# Fitting a nanobody to phosphoribosylpyrophosphate synthetase

The surface our nanobody covered combined a greasy helix face, neighbouring hydrophobic strand residues and a loop of charged and polar side chains. It belonged to phosphoribosylpyrophosphate synthetase from Cytophagales, possibly just one domain of it.

Target sequence: MTMDTVLEIIKKLQDKGYHIDYNKSPNLKKLEKTPQLFKVDEIFRYEGLTDPEDETIVYAISSGINNQKGILVNGYGIYALPEVEEIINKLNAS

Starting nanobody: QVQLQESGGGLVQAGGSLRLSCAASGSISSTYTVGWYRQAPGKEREFVAGIYWFGDTEYADSVKGRFTISRDNDTVYLQMNSLKPEDTAVYYCAAERYALTLREDYFDYWGQGTQVTVSS

Backbone model:
């Protein structure tokens, strides 16, 4: 496993067809409203350069219905987005 | 609604330095990806440097090693060192919440621009 940056992981996922930006509001709401239509394909966790508690999490997400694929990113520590955590929990439960 | 304002442009001799600022009105968090672009007369606007909301940065090859983008809470800076006459352009900042790309056609919100003129 090479030590990729968060940006390098995102670009690699985009090269694999994960083009949707699920952090943007219209797309995020689709995950929130219909989580059963989506699944988490891969999870990448990366520590910040200056503080190991500063972890960025990258989720590769696909739709089972229309083969669309995208990326959801959550910030680290105090910058973590509660709505993203709730959405991921819903995807895992379905 | 985000309103962007660039500042810090001006006239400088070749080899000199300038520091541009991009500030937003209202509440801006670390959730914004911000890019700097420039347009010289008669040319298309081109990418200069950007900082993603997750902290990573990118630079155009023409400015690598000379320009540095950074972020303080609500302000993004572009430090421009070793300036050359070909850096003369209007510099614009653009911002998009959670953007995963620095392609200029992805951004809806742009500043008015600040002129940088580098004399030989």
């Amino acid at each position: 496993m090479t030590m990729d940056t968060v940006l390098e992981i995102i670009k690699k996922l985009q090269d694999k067809g994960y083009h949707i930006d699920y952090n943007k509001s219209p797309n995020l709401k689709k995950l929130e409203k219909t989580p059963q239509l989506f699944k988490v394909d891969e999870i990448f966790r990366y520590e910040g350069l200056t503080d190991p508690e500063d972890e960025t999490i990258v989720y590769a997400i696909s739709s089972g219905i229309n083969n669309q694929k995208g990326i959801l990113v959550n910030g680290y520590g105090i910058y973590a987005l509660p709505e993203v955590e709730e959405i991921i929990n819903k995807l895992n439960a379905s | 609604q985000v309103q962007l304002q660039e500042s810090g442009g001006g006239l400088v001799q070749a080899g000199g330095s300038l520091r541009l600022s991009c500030a937003a009105s209202g509440s801006i968090s670390s959730t914004y990806t911000v890019g700097w672009y420039r347009q010289a007369p008669g040319k298309e606007r081109e990418f200069v440097a950007g900082i993603y909301w997750f902290g990573d940065t990118e630079y155009a090859d023409s400015v690598k090693g000379r320009f540095t983008i950074s972020r303080d809470n609500d302000t993004v800076y572009l430090q421009m060192n070793s300036l050359k006459p070909e850096d003369t352009a209007v510099y614009y900042c653009a911002a998009e919440r959670y953007a995963l790309t620095l392609r200029e056609d992805y951004f809806d919100y742009w500043g008015q621009g600040t002129q940088v003129t580098v004399s030989s």

All the structures and binding outcomes here were computed, and none was measured. Numbering runs sequentially along each chain, without an antibody scheme.

At the start, the binder's CDR2 lay against the helix, at target Val6, Leu7, Ile10 and Lys11. Its CDR3 reached the loop, at target Asp21, Asn23 and Lys24, and the two CDRs met the strand at Val73 and Ile71, respectively. Each candidate was made from the best design so far, the parent sequence, and replaced it only if predicted binding improved.

## W53M/F54L

With W53M/F54L, predicted affinity fell far below that of the parent sequence. Binder Trp53 had rested on target Asn23 and Val73, and Phe54 on the helix. Swapping both rings for aliphatic chains left no reliable pose, and we couldn't divide the blame from this candidate alone.

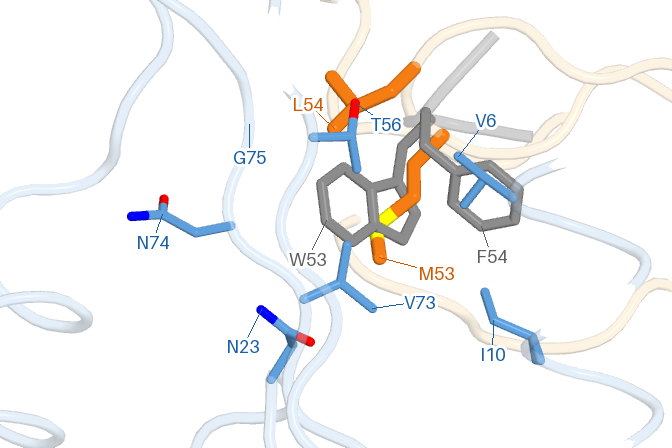
W53M/F54L laid onto the earlier pose near target Ile10, Asn23 and Val73, with old side chains gray, new ones orange and target residues blue. These views use one predicted model apiece and draw its polar contacts as dashes; the text goes by what most predictions agree on, which may be fewer bonds.

## L100M

Following L100M, the complex showed essentially unchanged predicted binding. In CDR3, Leu100 had touched target Ile10, Asp21 and Ile71. Methionine kept those, reached Val73 and made backbone hydrogen bonds with target Gln14 and Asp21. Notice that the extra contacts bought nothing.

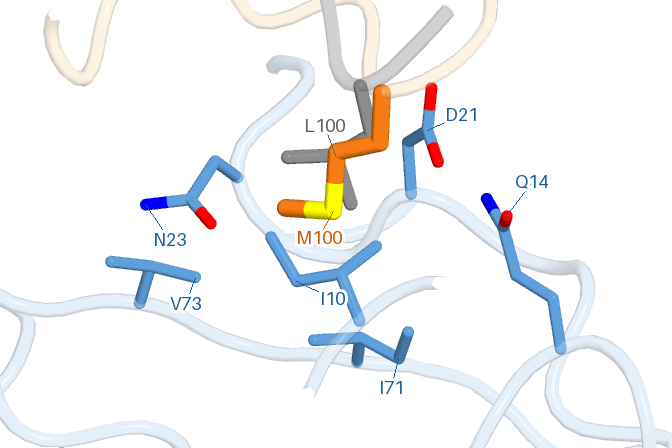
L100M among target Ile10, Gln14, Asp21, Ile71 and Val73.

## F54V

Now, the F54V variant was predicted to bind about as well as the parent sequence. Valine kept target Val6 and Leu7 but lost Ile10. The pose shifted, breaking two polar links to the helix, while binder Trp53 left Asn23 for target Ile10 and Thr56. That rearrangement may have compensated.

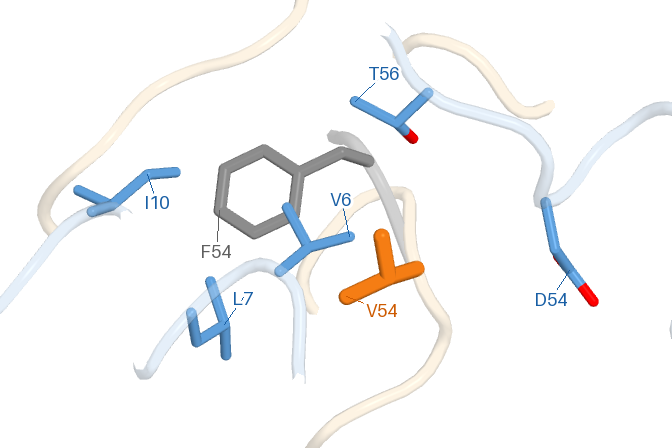
F54V beside target Val6, Leu7 and Ile10.

## R97E

As for binding, R97E was predicted to improve it, and became part of the parent sequence. This CDR3 position only grazed target Lys24, before and after, so no new contact explained the gain. Replacing a positive charge with a negative one near that lysine may have helped at a distance.

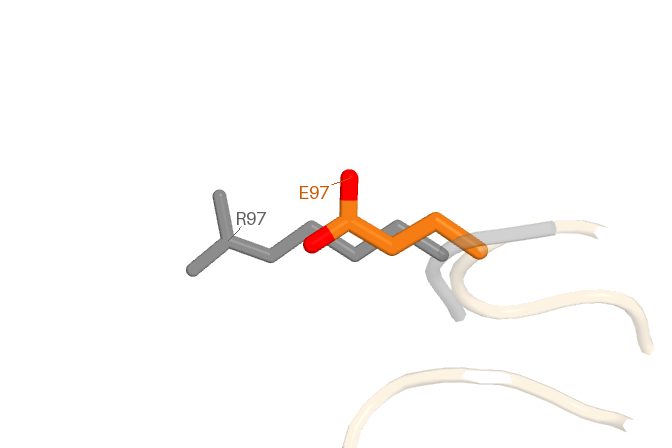
R97E, with no target residue close enough to be drawn.

## A99S

With A99S, predicted affinity held level. Binder Ala99 had only brushed target Asp21, and serine brushed both Asp21 and Lys24. Its hydroxyl found no hydrogen bond across the interface.

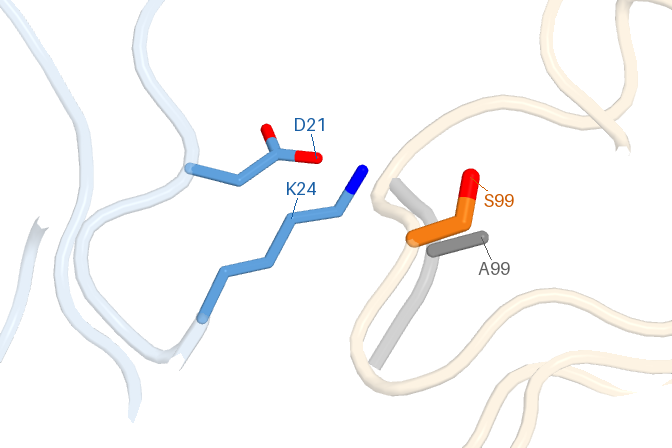
A99S near target Asp21 and Lys24.

## F54H

Following F54H, modelled binding was severely impaired. Of phenylalanine's three helix partners, histidine kept only target Leu7. The pose moved, and binder Tyr52 and Asp56 lost their packing and hydrogen bond, respectively, with that leucine. A polar ring was probably a poor match for this greasy patch.

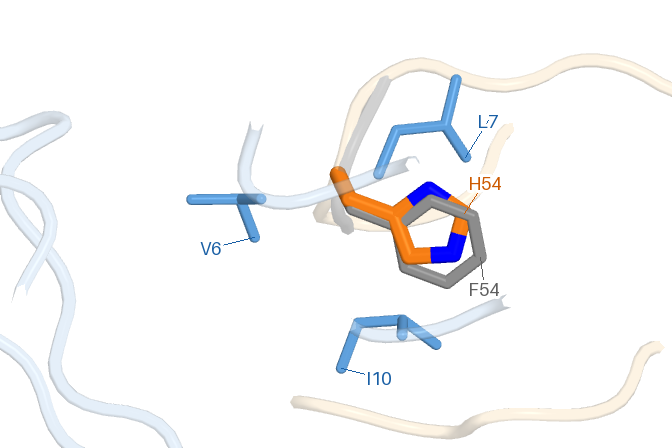
F54H near target Val6, Leu7 and Ile10, with the old binder laid onto the new pose.

## Y52D/T57I

The Y52D/T57I variant was predicted to bind far worse. In CDR2, Tyr52 had leaned on target Leu7, which Thr57 hardly reached, and afterwards no trustworthy pose emerged. Putting a carboxylate against leucine was a plausible cause, though the two mutations weren't separated.

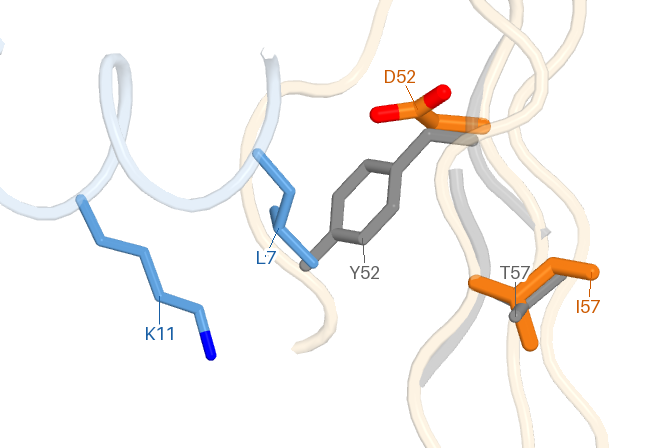
Y52D/T57I laid onto the earlier pose beside target Leu7 and Lys11.

## Y52F

In terms of binding, Y52F was predicted to be weaker. Phenylalanine still lay against target Leu7, just as the binder's tyrosine had. The missing hydroxyl apparently mattered, but the contacts didn't tell us why.

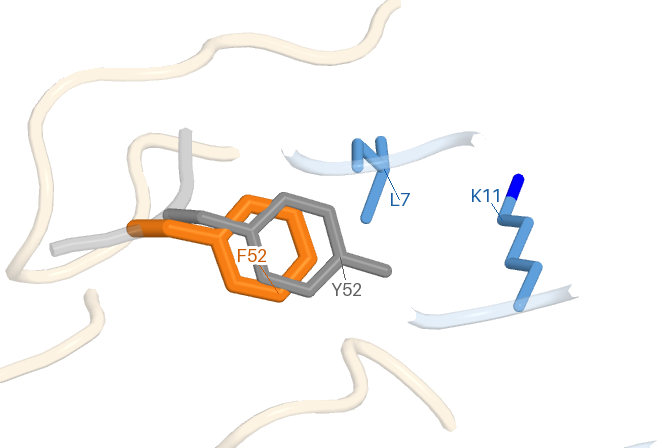
Y52F beside target Leu7 and Lys11.

## Y106E

With Y106E, predicted affinity rose, and the mutation joined R97E in the parent sequence. In CDR3, Tyr106 had only skimmed target Asp21 and Lys24. Glutamate formed a salt bridge with the lysine, which presumably outweighed its closeness to the negative aspartate.

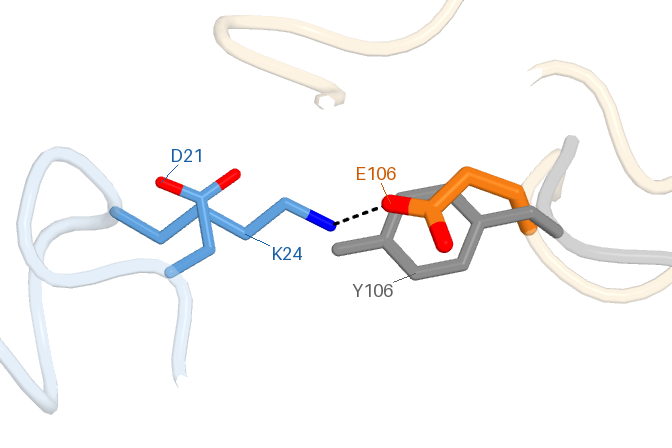
Y106E beside target Asp21 and Lys24.

## D56V/Y98F

Following D56V/Y98F, computed binding was about the same. In CDR2, Val56 kept the packing on target Leu7 but gave up aspartate's hydrogen bond to its backbone. In CDR3, Phe98 added target Lys24 and Leu81 to tyrosine's contact with Asn23, while binder Phe54 gained Val73. Gains and losses may have cancelled.

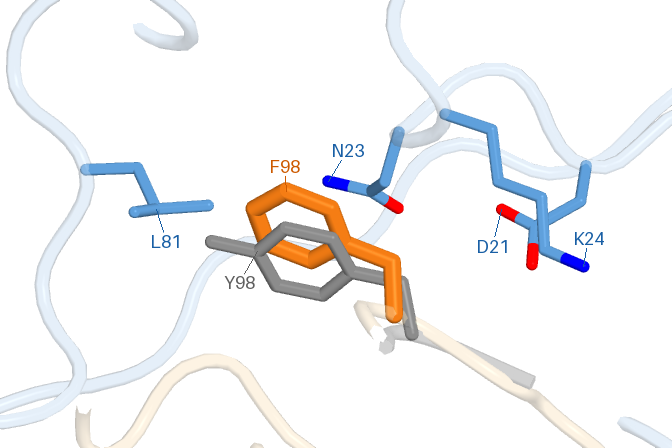
The Y98F mutation of this pair, near target Asp21, Asn23, Lys24 and Leu81.

## Y98F

Taken alone, the Y98F variant was also predicted to bind about the same. The binder's ring kept target Asn23 and added Leu81. So this hydroxyl looked dispensable, and by comparison D56V had probably been near neutral too.

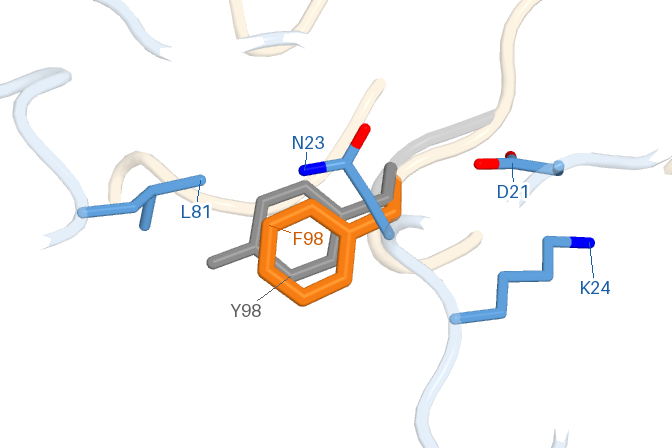
Y98F near target Asp21, Asn23, Lys24 and Leu81.

## L100M

For binding, L100M on the updated parent sequence again made no real predicted difference. Methionine added target Asn23 and Val73 to leucine's three partners. Either hydrophobic chain seemed to fill this site adequately.

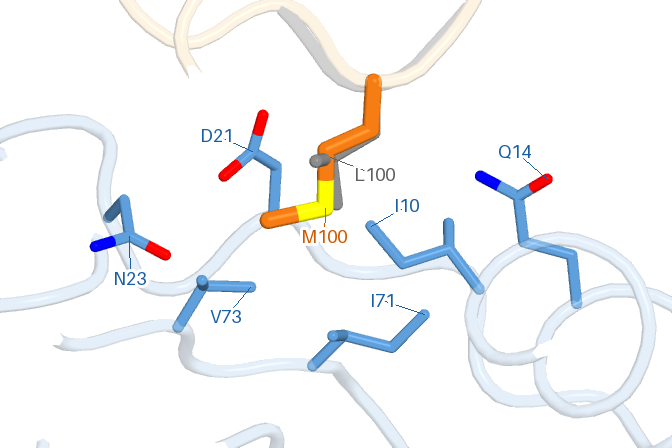
L100M among target Ile10, Asp21, Asn23, Ile71 and Val73.

## L100R

With L100R, predicted affinity dropped sharply, and the binder had no dependable pose. You might expect arginine to pair with target Asp21, but Leu100 had also sat against target Ile10 and Ile71. Burying a long, charged side chain there was probably too costly.

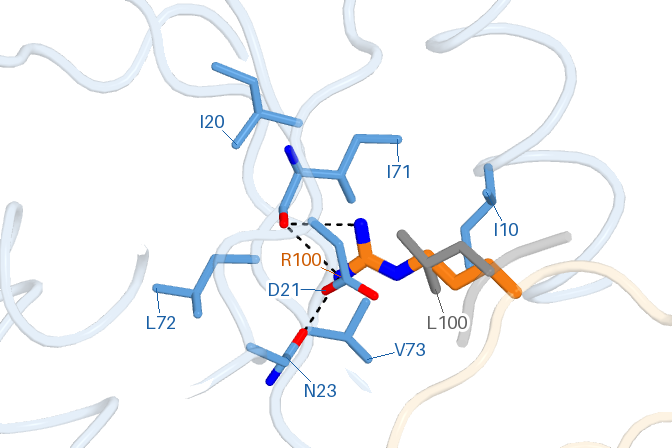
L100R near target Ile10, Asp21, Ile71 and Val73.

## F54L

Following F54L alone, the complex showed greatly impaired predicted binding. No credible pose replaced the one with binder Phe54 on target Val6, Leu7 and Ile10, so this mutation could by itself have accounted for the W53M/F54L result. Since valine had been tolerated, shape may have mattered alongside greasiness.

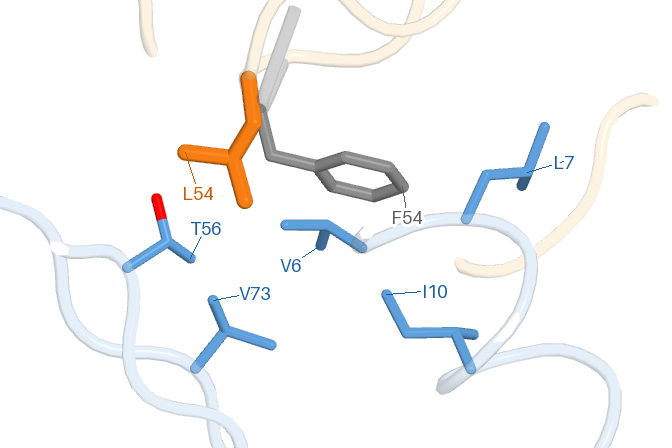
F54L laid onto the earlier pose near target Val6, Leu7, Ile10 and Val73.

## Y52H

Next, the Y52H variant was predicted to bind much worse. Histidine still touched target Leu7, but binder Asp56 lost its hydrogen bond there, and Glu58 its salt bridge to target Lys11. Tyrosine may have helped position this stretch of CDR2.

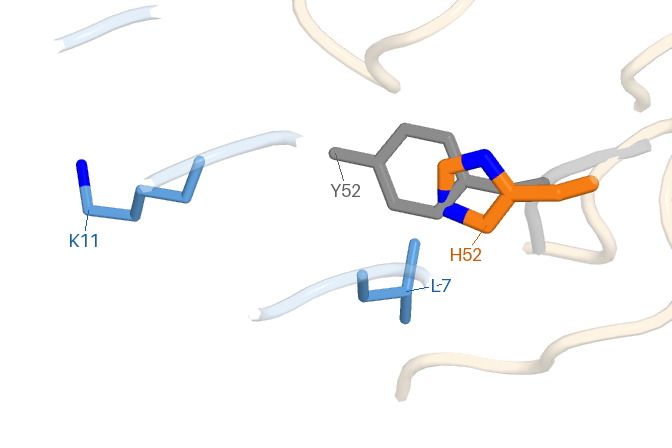
Y52H beside target Leu7 and Lys11.

## F54T

As for binding, F54T was predicted to weaken it. Like valine, threonine kept target Val6 and Leu7, ceded Ile10 to binder Trp53 and shifted the pose, breaking the same two polar links. The side chains are similar in shape, so the hydroxyl may have been the liability, though the parent sequences also differed.

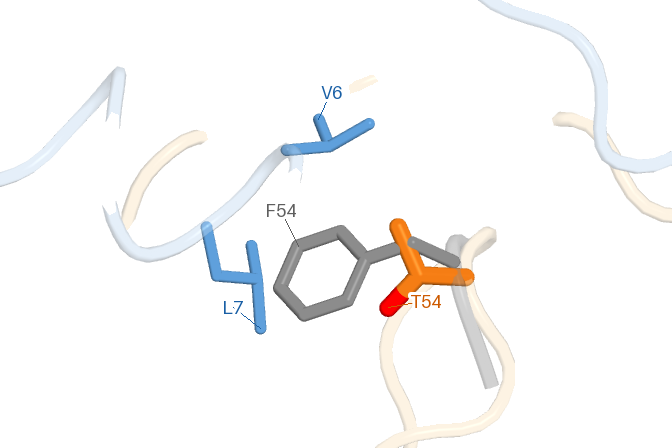
F54T near target Val6 and Leu7, with the old binder laid onto the new pose.

## W53F/D56V

With W53F/D56V, predicted affinity improved, and both mutations entered the parent sequence. Binder Phe53 kept tryptophan's partners, target Asn23 and Val73, and added Leu81. Binder Val56 stayed on Leu7 without the hydrogen bond, and the Glu58 salt bridge disappeared.

Meanwhile, binder Phe54 gained target Thr56 and Val73, and Ser30 in CDR1 hydrogen-bonded to the backbone of target Ile78. The smaller ring may have let the binder settle more snugly, but W53F was never tried alone, so the credit belonged to the pair.

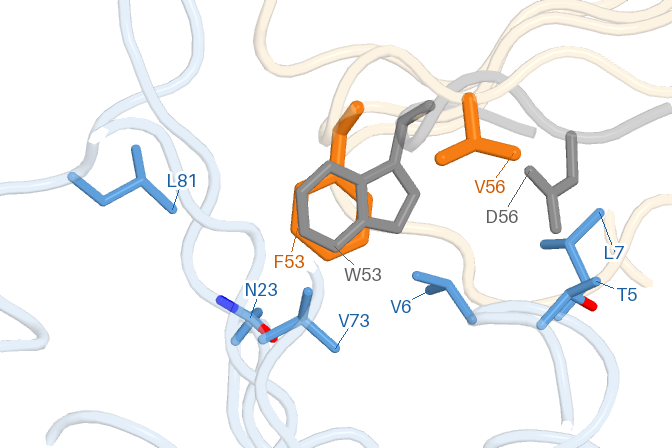
W53F/D56V near target Val6, Leu7, Asn23, Val73 and Leu81.

## V56G

Following V56G, modelled binding declined. Where valine had packed against target Leu7, glycine only grazed it and Met3. Binder Glu58 regained its salt bridge to Lys11 but left Leu7, and Phe54 lost target Thr56. The bridge apparently couldn't make up for the lost packing.

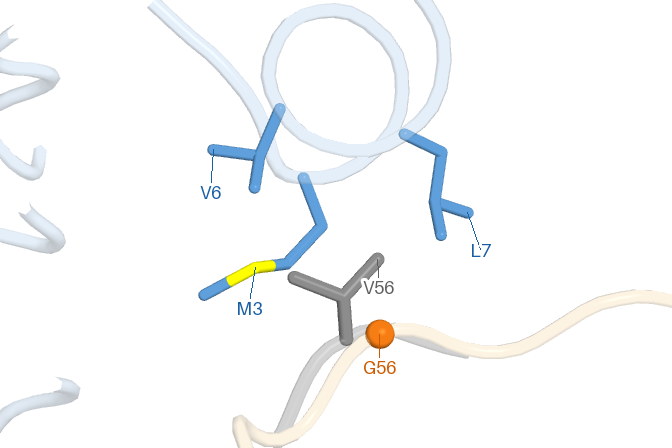
V56G near target Met3, Val6 and Leu7.

## Y52T/L100Y

The Y52T/L100Y variant was predicted to bind worse. Binder Tyr100 kept leucine's contacts, added target Asn23 and Val73, and hydrogen-bonded to Asp21, Asn23 and the Ile71 backbone. But binder Thr52 scarcely reached Leu7, and Glu106 lost its salt bridge to Lys24. Earlier results made position 52 a suspect, without clearing Tyr100.

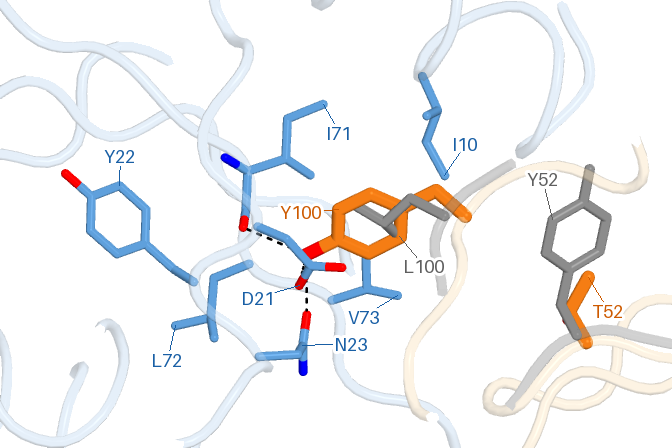
Y52T/L100Y, with target Ile10, Asp21, Asn23, Ile71 and Val73 drawn.

## What this target wanted

The best design carried W53F/D56V/R97E/Y106E. It had a confidently modelled interface and was predicted to bind far better than the starting nanobody.

Final sequence: QVQLQESGGGLVQAGGSLRLSCAASGSISSTYTVGWYRQAPGKEREFVAGIYFFGVTEYADSVKGRFTISRDNDTVYLQMNSLKPEDTAVYYCAAEEYALTLREDEFDYWGQGTQVTVSS

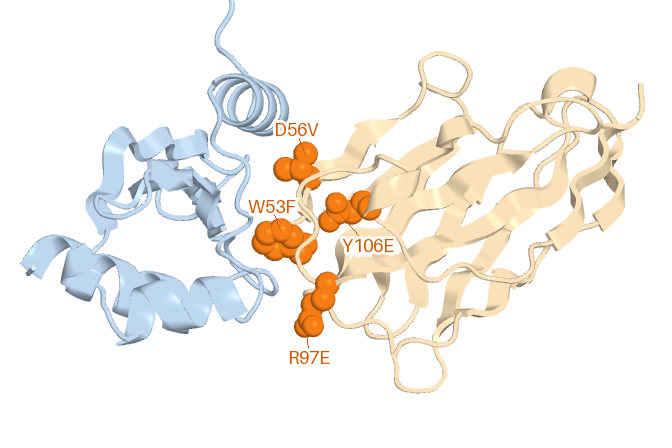
The final complex, target pale blue and binder pale orange, with side chains that differ from the start as orange spheres.

So what should you take home? Over the target's helix and strands, the predictions favored a largely hydrophobic CDR2: Tyr52 and Val56 against target Leu7, Phe53 against Asn23, Val73 and Leu81, and Phe54 across Val6, Leu7 and Ile10. Phe53 and Val56 earned their places together.

In CDR3, the predictions favored leucine or methionine at binder position 100, against target Ile10 and Ile71, and accepted tyrosine or phenylalanine at 98. Around target Lys24 they favored negative charge, with binder Glu96 and Glu106 forming salt bridges and Glu97 farther off.

They argued against arginine at binder position 100, glycine at 56 and every tested replacement for Tyr52. At 54, leucine, histidine and threonine all lowered predicted binding, and only valine kept pace with phenylalanine, in a shifted pose. Simply adding contacts was no guarantee of better predicted binding.